Antibody Fv designs against an archaeal alcohol dehydrogenase

A loop glutamate, gripped through both its side chain and its backbone, was the most distinctive residue of this site. The target was an alcohol dehydrogenase from a Nitrososphaerota archaeon, possibly just one domain of it. All structures here were computed, and every verdict on binding is a prediction from a modelled interface, not a measurement.

Target sequence: MERRLRNKIFEGKNCLITGATGGLGKQIAIELAQAGCNLFLTGRDNKKLELLKKELKIKNQEIEIFYKSADLRKNEDVNDLIDMVHKKNSTIDILINCAGNFPVNPLSESRM

Starting antibody Fv: VH: QVQLQESGPGLVAPSQSLSITCTVSGFSLTSYPVNWVRQPPGKGLEWLGMINRNGGAAYNSALKSRLSISKDNSKSQVFLKMNSLHTDDTARYYCARKISSGLGYWGQGTTVTVSS VL: DIVLTQSPASLSASVGETVTITCRASGNVEDELAWYQQKQGKSPQLLVYYADFLLDGVPSRFSGSGSGTQYSLKINSLQPDDFGSYYCQHLYYIPYTFGGGTKLEIK

This is the structural model for those sequences.
């Protein structure tokens, strides 16, 4: 019952997770995937992001999972991440900042 | 449980407009995008466009000037409109729901014939 | 726009044979590639998503493979129910284009 209610609240939502390959970020990604969230994953290690995407698809085959490696201290990389969201014809509903140094303003401007 | 069903006019004259309604059940249009695909008789599949959960639409670049996709979340309906019809717009028109990296649920399609 | 070139356009095979259908993309689609089966007069049905994930309920004799710009659908030990048309589609960036199709006919 609690899992079904959690899935209903989050189902179809788009979630951006920074620091997604870290211990906390990965655990949150697993929980959100099981709850039916689509995931946009970022971190610094592209190979770890790729492996995480494959693991999460086993957890839930209905969700969309995207990733892009990025150094969030660099404006160009943040802009590239925003561009990926736009090119997927998507918006971000939920931000989980596990990297700790993510500038929020560019993302809020790109929601449209 | 997830179902999509297209309803269209059947026969339409050239230069007129086409309107097709996709009625969905088993899921909310606020949670899932819906895609439109057509198939001319004896030919392959052509992606037409999509509408995302928040109402943003995207279109096949060759048809963009003639296409409009909209929806009514409360009625569980998605609308495809195509203007300035030509006889080569004759096709079976489908709506479909995406799962992950694939169109996992399809309607049965509705045939539209454009003929004088 | 990314173009998908599917080959062969048609294929004749016998029950029990193994066949492979290929899909070449004009640019990297990052494994965001799907395969569909369409039987005469019916809607397409998803077989494979994300290049190599088999949709639940699809027989295990179907498999997808590939990466980058080169993808394949393999059908082991063909059954009578497997004859029809097959399409690839990428879902990388808009527009989500389809390949031209492969008609699989019984020999």
């Amino acid at each position: 019952m609690e899992r079904r209610l959690r899935n209903k609240i989050f189902e179809g939502k788009n979630c951006l997770i920074t620091g997604a390959t870290g211990g906390l970020g990965k655990q949150i990604a697993i929980e959100l995937a099981q709850a039916g969230c689509n995931l946009f994953l970022t971190g610094r290690d592209n190979k770890k992001l790729e492996l995480l995407k494959k693991e999460l698809k086993i957890k839930n085959q209905e969700i969309e999972i995207f990733y892009k490696s990025a150094d969030l201290r660099k404006n160009e990389d943040v802009n590239d991440l925003i561009d990926m969201v736009h090119k997927k014809n998507s918006t971000i509903d939920i931000l989980i900042n596990c990297a700790g140094n993510f500038p929020v303003n560019p993302l809020s401007e790109s929601r449209m | 449980q997830v179902q999509l069903q297209e309803s269209g006019p059947g026969l339409v004259a050239p230069s007129q407009s086409l309107s097709i309604t996709c009625t969905v059940s088993g899921f909310s249009l606020t949670s899932y995008p819906v895609n439109w695909v057509r198939q001319p008789p004896g030919k392959g599949l052509e992606w037409l466009g999509m509408i995302n959960r928040n109402g943003g639409a995207a279109y096949n670049s060759a048809l963009k000037s003639r296409l409009s996709i909209s929806k009514d979340n409360s009625k569980s309906q998605v609308f495809l409109k195509m203007n300035s019809l030509h006889t080569d717009d004759t096709a079976r028109y489908y709506c479909a729901r995406k799962i992950s990296s694939g169109l996992g649920y399809w309607g049965q399609g509705t045939t539209v014939t454009v003929s004088s | 726009d990314i173009v998908l070139t599917q080959s062969p356009a048609s294929l004749s095979a016998s029950v029990g044979e193994t066949v492979t259908i290929t899909c070449r993309a004009s640019g990297n689609v990052e494994d965001e590639l799907a395969w569909y089966q369409q039987k005469q007069g019916k809607s397409p049905q998803l077989l494979v998503y994300y290049a190599d994930f088999l949709l639940d309920g699809v027989p295990s004799r179907f498999s997808g493979s590939g990466s980058g710009t080169q993808y394949s659908l393999k059908i082991n030990s063909l059954q009578p129910d497997d004859f029809g048309s097959y399409y690839c589609q990428h879902l990388y960036y808009i527009p989500y284009t389809f390949g031209g199709g492969t008609k699989l006919e019984i020999k």

Residues are numbered sequentially along each chain, not by an antibody convention. At the start, heavy-chain CDR-H3 met that glutamate, target Glu62, and nearby Glu64. CDR-H1 reached target Glu11, and CDR-H2 reached target Gly12, Asn89, Thr91 and Asp93. The light chain faced the target's helical Lys53, Lys57, Lys87 and Lys88. Each design was compared with the baseline, the best design up to that point.

Design 1. Valine in place of light-chain Leu54 rendered the modelled binder no more or less sticky toward the target. Neither residue made steady target contact from this CDR-L2 position, so shortening the side chain probably mattered little. The starting design remained the baseline.

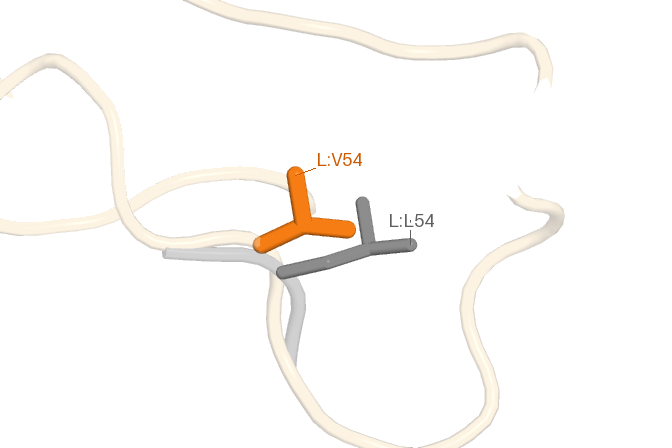
Valine in place of light-chain Leu54, with no target residue near enough to draw; close-ups show old side chains in gray, new ones in orange and target residues in blue. In every panel, a dashed line is a polar contact in that particular model; the discussion ignores those that don't recur across predictions.

Design 2. With glycine in place of heavy-chain Ser100, predicted binding was greatly enhanced. The CDR-H3 serine had hydrogen-bonded to target Lys57 and the Ile63 backbone. Glycine gave those up but kept a backbone-to-backbone bond with target Glu62 and added another with Gln61. Heavy-chain Ile99 and light-chain Phe53 now packed on that glutamine, and light-chain Tyr49 bonded to its backbone. Removing the side chain presumably let the two loops lie closer together. This became the baseline.

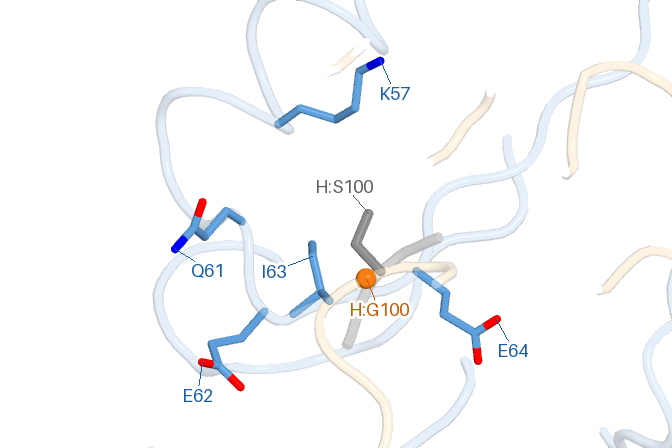
Glycine in place of heavy-chain Ser100, beside target Lys57 and Gln61 to Glu64.

Design 3. Modelling aspartate in place of heavy-chain Gly100, glycine in place of light-chain Tyr50 and histidine in place of light-chain Phe53 suggested much poorer binding. Aspartate formed a salt bridge with target Lys57 but lost the backbone pairing with Gln61 and Glu62. In CDR-L2, glycine gave up packing on target Lys53, and histidine kept Lys57 but not Gln61. The salt bridge apparently could not repay these combined losses, and the swaps were dropped.

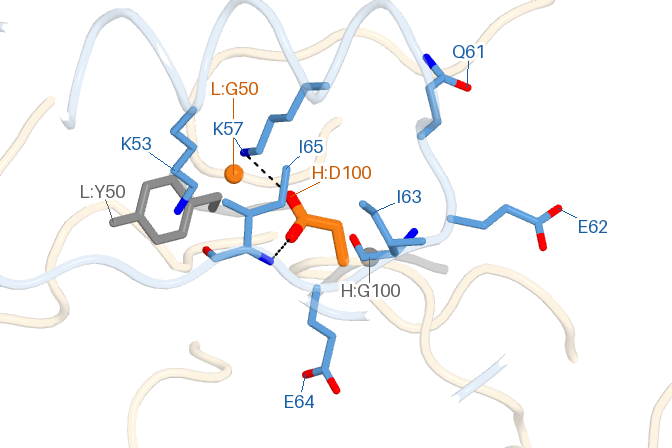
Aspartate in place of heavy-chain Gly100 and glycine in place of light-chain Tyr50, near target Lys53, Lys57 and Gln61 to Ile65.

Design 4. When serine in place of heavy-chain Gly100, glutamine in place of light-chain Phe53 and aspartate in place of light-chain Tyr93 entered the baseline, predicted binding was greatly weakened. Serine regained target Lys57 but lost the Gln61 backbone bond, while glutamine only grazed Lys57, where the ring had packed. Aspartate added a salt bridge with target Lys87. Given design 2, serine probably explained much of the decline. Nothing was kept.

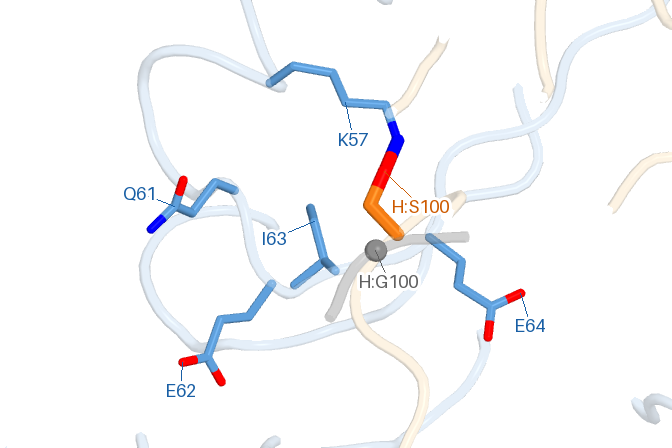
Serine in place of heavy-chain Gly100, beside target Lys57 and Gln61 to Glu64.

Design 5. Alanine in place of heavy-chain Arg53, leucine in place of light-chain Tyr92 and proline in place of light-chain Ile94 left the modelled binder about as sticky as before. Alanine lost the arginine's salt bridge with target Asp93 and its bond to the Gly12 backbone, but also removed a positive charge near Lys13. In CDR-L3, leucine let go of target Lys87, while proline gained packing on Lys88. Gains and losses may have cancelled, and the baseline stood.

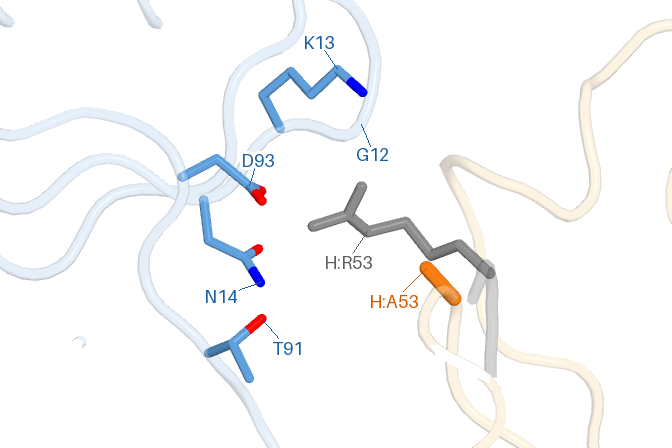
Alanine in place of heavy-chain Arg53, near target Gly12, Lys13, Asn14, Thr91 and Asp93.

Design 6. With glutamate in place of light-chain Tyr93, predicted binding was maintained. The tyrosine had packed on target Lys87, whereas glutamate made no steady contact despite its complementary charge. That packing therefore seemed dispensable. The swap was not adopted.

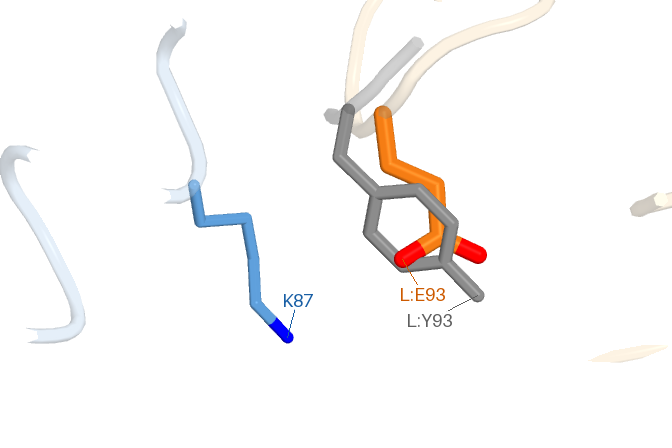
Glutamate in place of light-chain Tyr93, near target Lys87.

Design 7. Modelling serine in place of heavy-chain Tyr105, isoleucine in place of light-chain Tyr92 and valine in place of light-chain Ile94 suggested poorer binding. Serine lost the tyrosine's hydrogen bond and packing with target Glu62, and isoleucine lost both with Lys87. Valine, like its predecessor, made no steady contact. Heavy-chain Gly100 also lost its bond to target Gln61, so the central loop may have shifted. The baseline was unchanged.

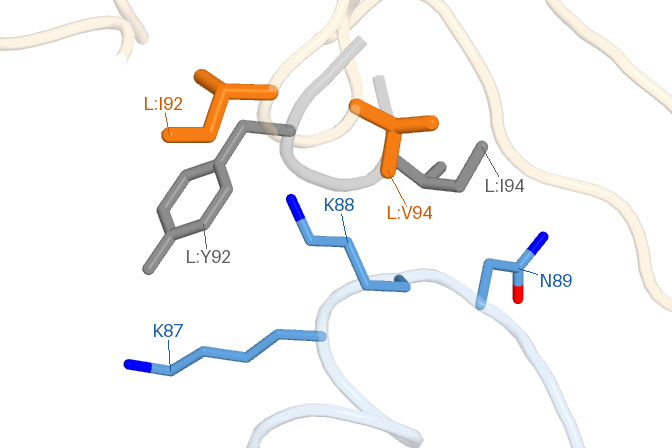
Isoleucine in place of light-chain Tyr92 and valine in place of light-chain Ile94, near target Lys87, Lys88 and Asn89.

Design 8. When asparagine in place of heavy-chain Gly56, glutamate in place of light-chain Tyr93 and valine in place of light-chain Ile94 were introduced, predicted binding improved. The CDR-H2 glycine had made no steady contact, but asparagine bonded through its backbone to target Asn89, on which heavy-chain Met50 and Ala58 now packed. Glutamate kept the packing on target Lys87, and valine gained a backbone-to-backbone bond with it. Neither light-chain residue had made these contacts in designs 6 and 7, so the gain may have depended on the combination. All three entered the baseline.

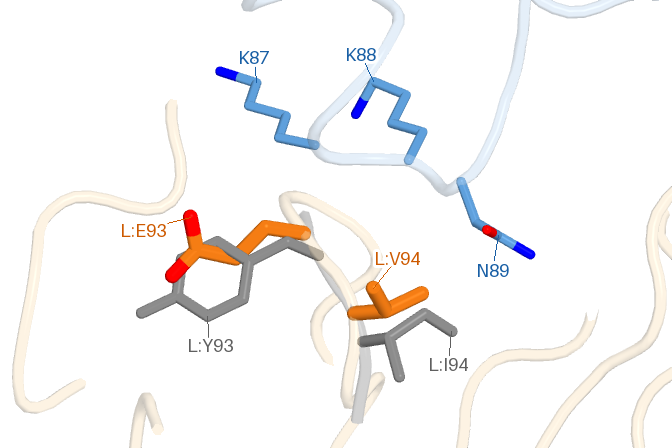
Valine in place of light-chain Ile94 and glutamate in place of light-chain Tyr93, near target Lys87, Lys88 and Asn89.

Design 9. Aspartate in place of heavy-chain Asn52, histidine in place of heavy-chain Ala57 and serine in place of light-chain Leu55 rendered the modelled binder less sticky. None of the new residues held a steady contact. Asn52 had bonded to the backbone of target Asn89, plausibly through an amide donor that aspartate lacks. Heavy-chain Met50, Asn56 and Ala58 also released that target residue. The swaps were discarded.

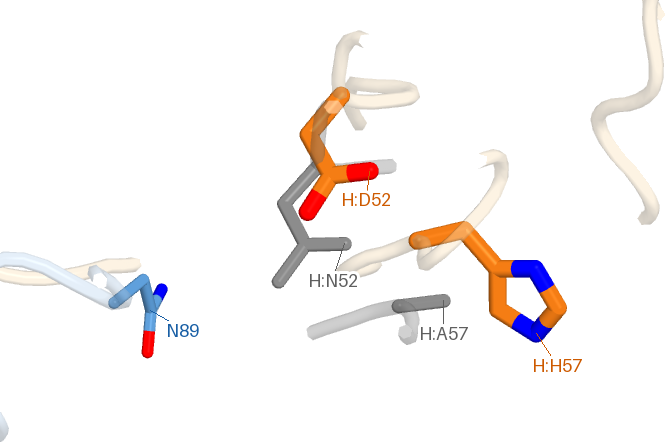
Aspartate in place of heavy-chain Asn52 and histidine in place of heavy-chain Ala57, near target Asn89.

Design 10. With tyrosine in place of heavy-chain Arg97 and phenylalanine in place of both heavy-chain Gly100 and Ser101, predicted binding was greatly reduced. The complex could not be placed reliably, leaving no new contacts to interpret. The swaps removed the arginine that had paired with target Glu62 and put bulky rings into a closely fitted loop, either of which could have hurt. The baseline stayed.

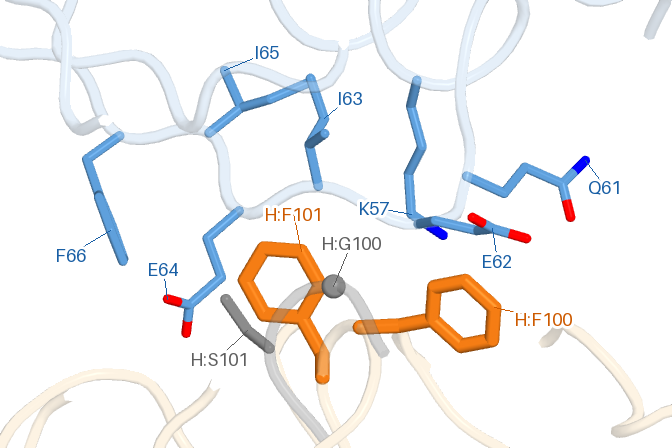
Phenylalanine in place of heavy-chain Gly100 and Ser101, with target Lys57 and Gln61 to Phe66.

Design 11. Modelling methionine in place of light-chain Tyr50, tyrosine in place of light-chain Leu55 and threonine in place of light-chain Val94 suggested much poorer binding. Methionine kept packing on target Lys57 but lost Lys53 and the bond to the Ile65 backbone. Threonine lost the backbone bond with target Lys87, and several heavy-chain contacts with Asn89 disappeared. The new tyrosine's packing on target Gln61 evidently did not compensate. None was retained.

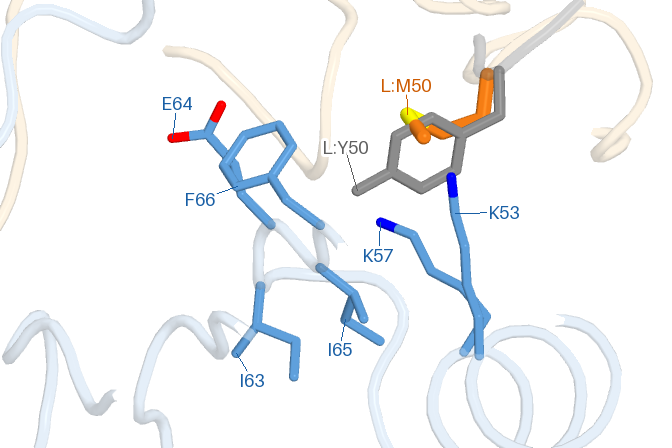
Methionine in place of light-chain Tyr50, near target Lys53, Lys57 and Ile63 to Phe66.

Design 12. When glycine in place of heavy-chain Ile99 was introduced, predicted binding was greatly weakened. Isoleucine had packed on target Gln61 and Glu62, whereas glycine merely brushed Glu62. Heavy-chain Met50 and Asn56 also lost target Asn89. A side chain here probably filled space and steadied the loop, unlike at neighbouring position 100. Isoleucine stayed.

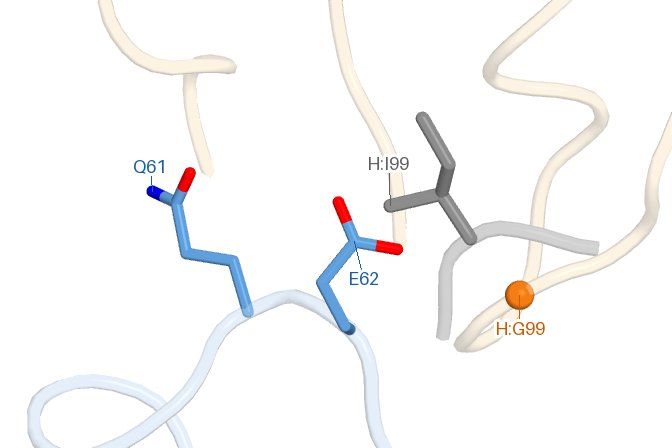
Glycine in place of heavy-chain Ile99, beside target Gln61 and Glu62.

Design 13. Glutamine in place of heavy-chain Asn54, serine in place of heavy-chain Gly100 and methionine in place of light-chain Phe53 rendered the modelled binder far less sticky. The longer amide lost the hydrogen bond to target Thr91. Serine restored its original bonds, but both it and methionine lost target Gln61, and CDR-H2 loosened around Asn89. Serine was again a likely contributor, and the baseline stood.

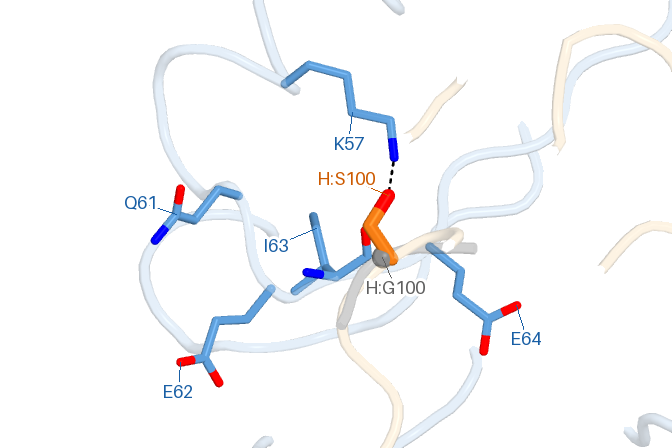
Serine in place of heavy-chain Gly100, with target Lys57 and Gln61 to Glu64.

Design 14. With histidine in place of heavy-chain Lys98, proline in place of heavy-chain Gly100 and threonine in place of light-chain Asp56, predicted binding was greatly reduced. Histidine replaced the salt bridge to target Glu64 with a hydrogen bond. Proline packed along target Gln61 to Glu64 but lost the backbone pairing, consistent with its lack of an amide hydrogen. Threonine bonded to target Gln61 as other contacts there vanished. The swaps were dropped.

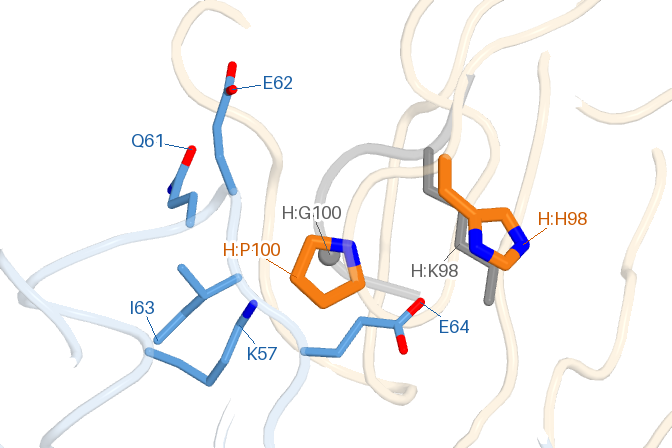
Proline in place of heavy-chain Gly100 and histidine in place of heavy-chain Lys98, near target Lys57 and Gln61 to Glu64.

Design 15. Modelling lysine in place of heavy-chain Arg53, aspartate in place of heavy-chain Asn54 and serine in place of light-chain Leu91 suggested better binding. Lysine kept the salt bridge with target Asp93 and packed on Gly12, without the arginine's close approach to positive Lys13. Aspartate kept the bond to target Thr91 but sat near like-charged Asp93, and serine lost a backbone bond to Lys88. Relieved repulsion may have helped, though the contacts did not fully explain the gain. This became the baseline.

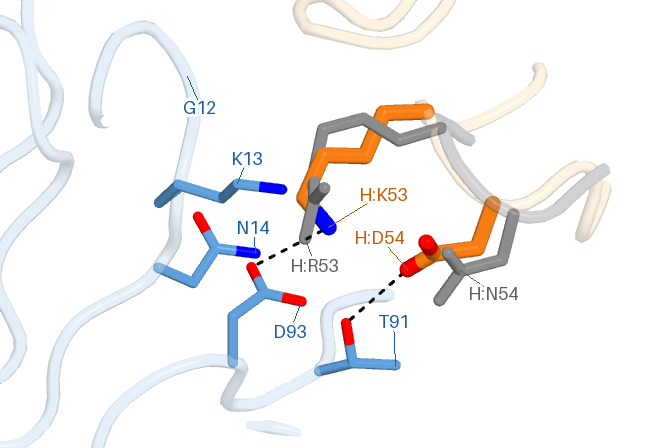
Lysine in place of heavy-chain Arg53 and aspartate in place of heavy-chain Asn54, near target Gly12, Lys13, Asn14, Thr91 and Asp93.

Design 16. When histidine in place of heavy-chain Ser31, leucine in place of heavy-chain Asn56 and asparagine in place of heavy-chain Ile99 were introduced, predicted binding was essentially unchanged. Histidine traded a bond to the target Glu11 backbone for packing on that residue. Leucine kept the backbone bond to target Asn89 and added packing. Asparagine still packed on target Glu62, suggesting that position 99 needed some bulk but not necessarily a hydrophobic group. The baseline remained.

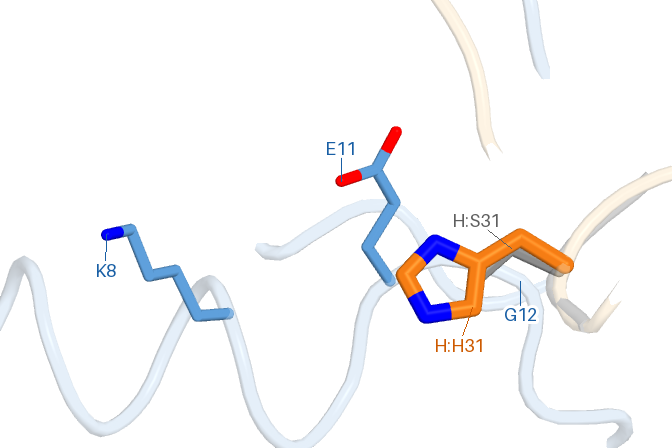
Histidine in place of heavy-chain Ser31, near target Lys8, Glu11 and Gly12.

Design 17. Lysine in place of heavy-chain Tyr105, glutamate in place of light-chain Tyr50 and lysine in place of light-chain Leu55 left the modelled binder no more or less sticky. Neither lysine made steady contact, and the tyrosine's hydrogen bond to target Glu62 was lost. Glutamate gave up the bond to the target Ile65 backbone but formed salt bridges with Lys53 and Lys57, perhaps offsetting the losses. The swaps were not carried forward.

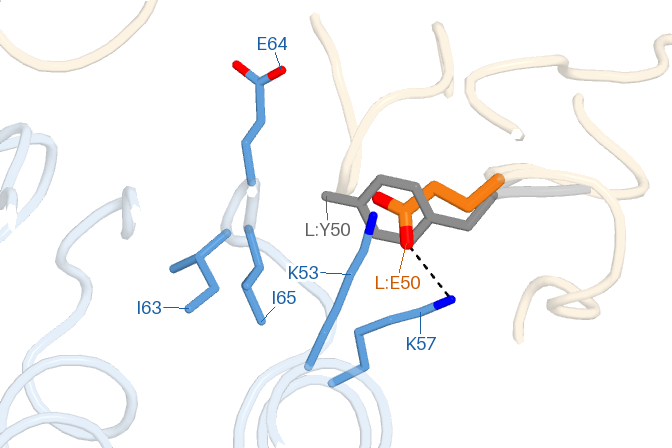
Glutamate in place of light-chain Tyr50, near target Lys53, Lys57 and Ile63 to Ile65.

Design 15 was the best overall, with a confidently modelled interface and predicted binding far better than at the start. It carried heavy-chain Lys53, Asp54, Asn56 and Gly100, and light-chain Ser91, Glu93 and Val94.

Final antibody Fv: VH: QVQLQESGPGLVAPSQSLSITCTVSGFSLTSYPVNWVRQPPGKGLEWLGMINKDGNAAYNSALKSRLSISKDNSKSQVFLKMNSLHTDDTARYYCARKIGSGLGYWGQGTTVTVSS VL: DIVLTQSPASLSASVGETVTITCRASGNVEDELAWYQQKQGKSPQLLVYYADFLLDGVPSRFSGSGSGTQYSLKINSLQPDDFGSYYCQHSYEVPYTFGGGTKLEIK

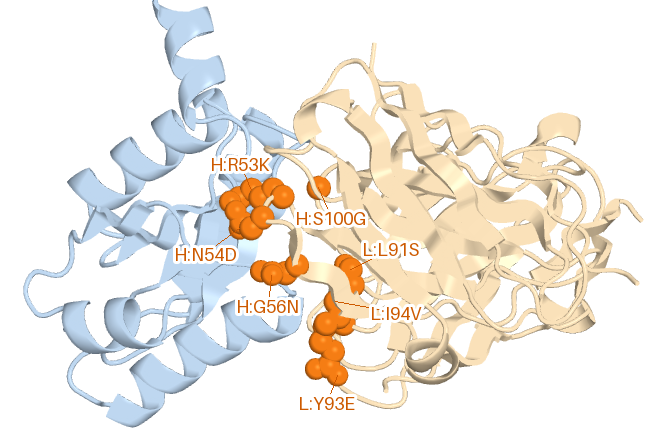
The whole final complex, with the target in pale blue, the binder in pale orange and side chains that differ from the start as orange spheres.

Above all, the predictions favored close backbone pairing with target Gln61 and Glu62, through glycine at heavy-chain 100 and a space-filling side chain at 99. Around these, the favored designs kept positive heavy-chain Arg97 and Lys98 against target Glu62 and Glu64, and light-chain Phe53 against target Lys57 and Gln61. At light-chain 50, tyrosine or glutamate appeared to suit target Lys53 and Lys57.

The second anchor was target Lys87 to Asn89, held by backbone bonds from light-chain 92 and 94 and heavy-chain 56, with heavy-chain Asn52, Met50 and Ala58 around Asn89. Nearby, the best design had a lysine facing target Asp93 and a short polar residue bonding to Thr91, though neither was tested alone.

The predictions disfavored glycine at heavy-chain 99, every design with a side chain at heavy-chain 100, and combinations that loosened the surroundings of target Asn89. New salt bridges did not rescue the designs that lost the backbone bond from heavy-chain 100 to target Gln61.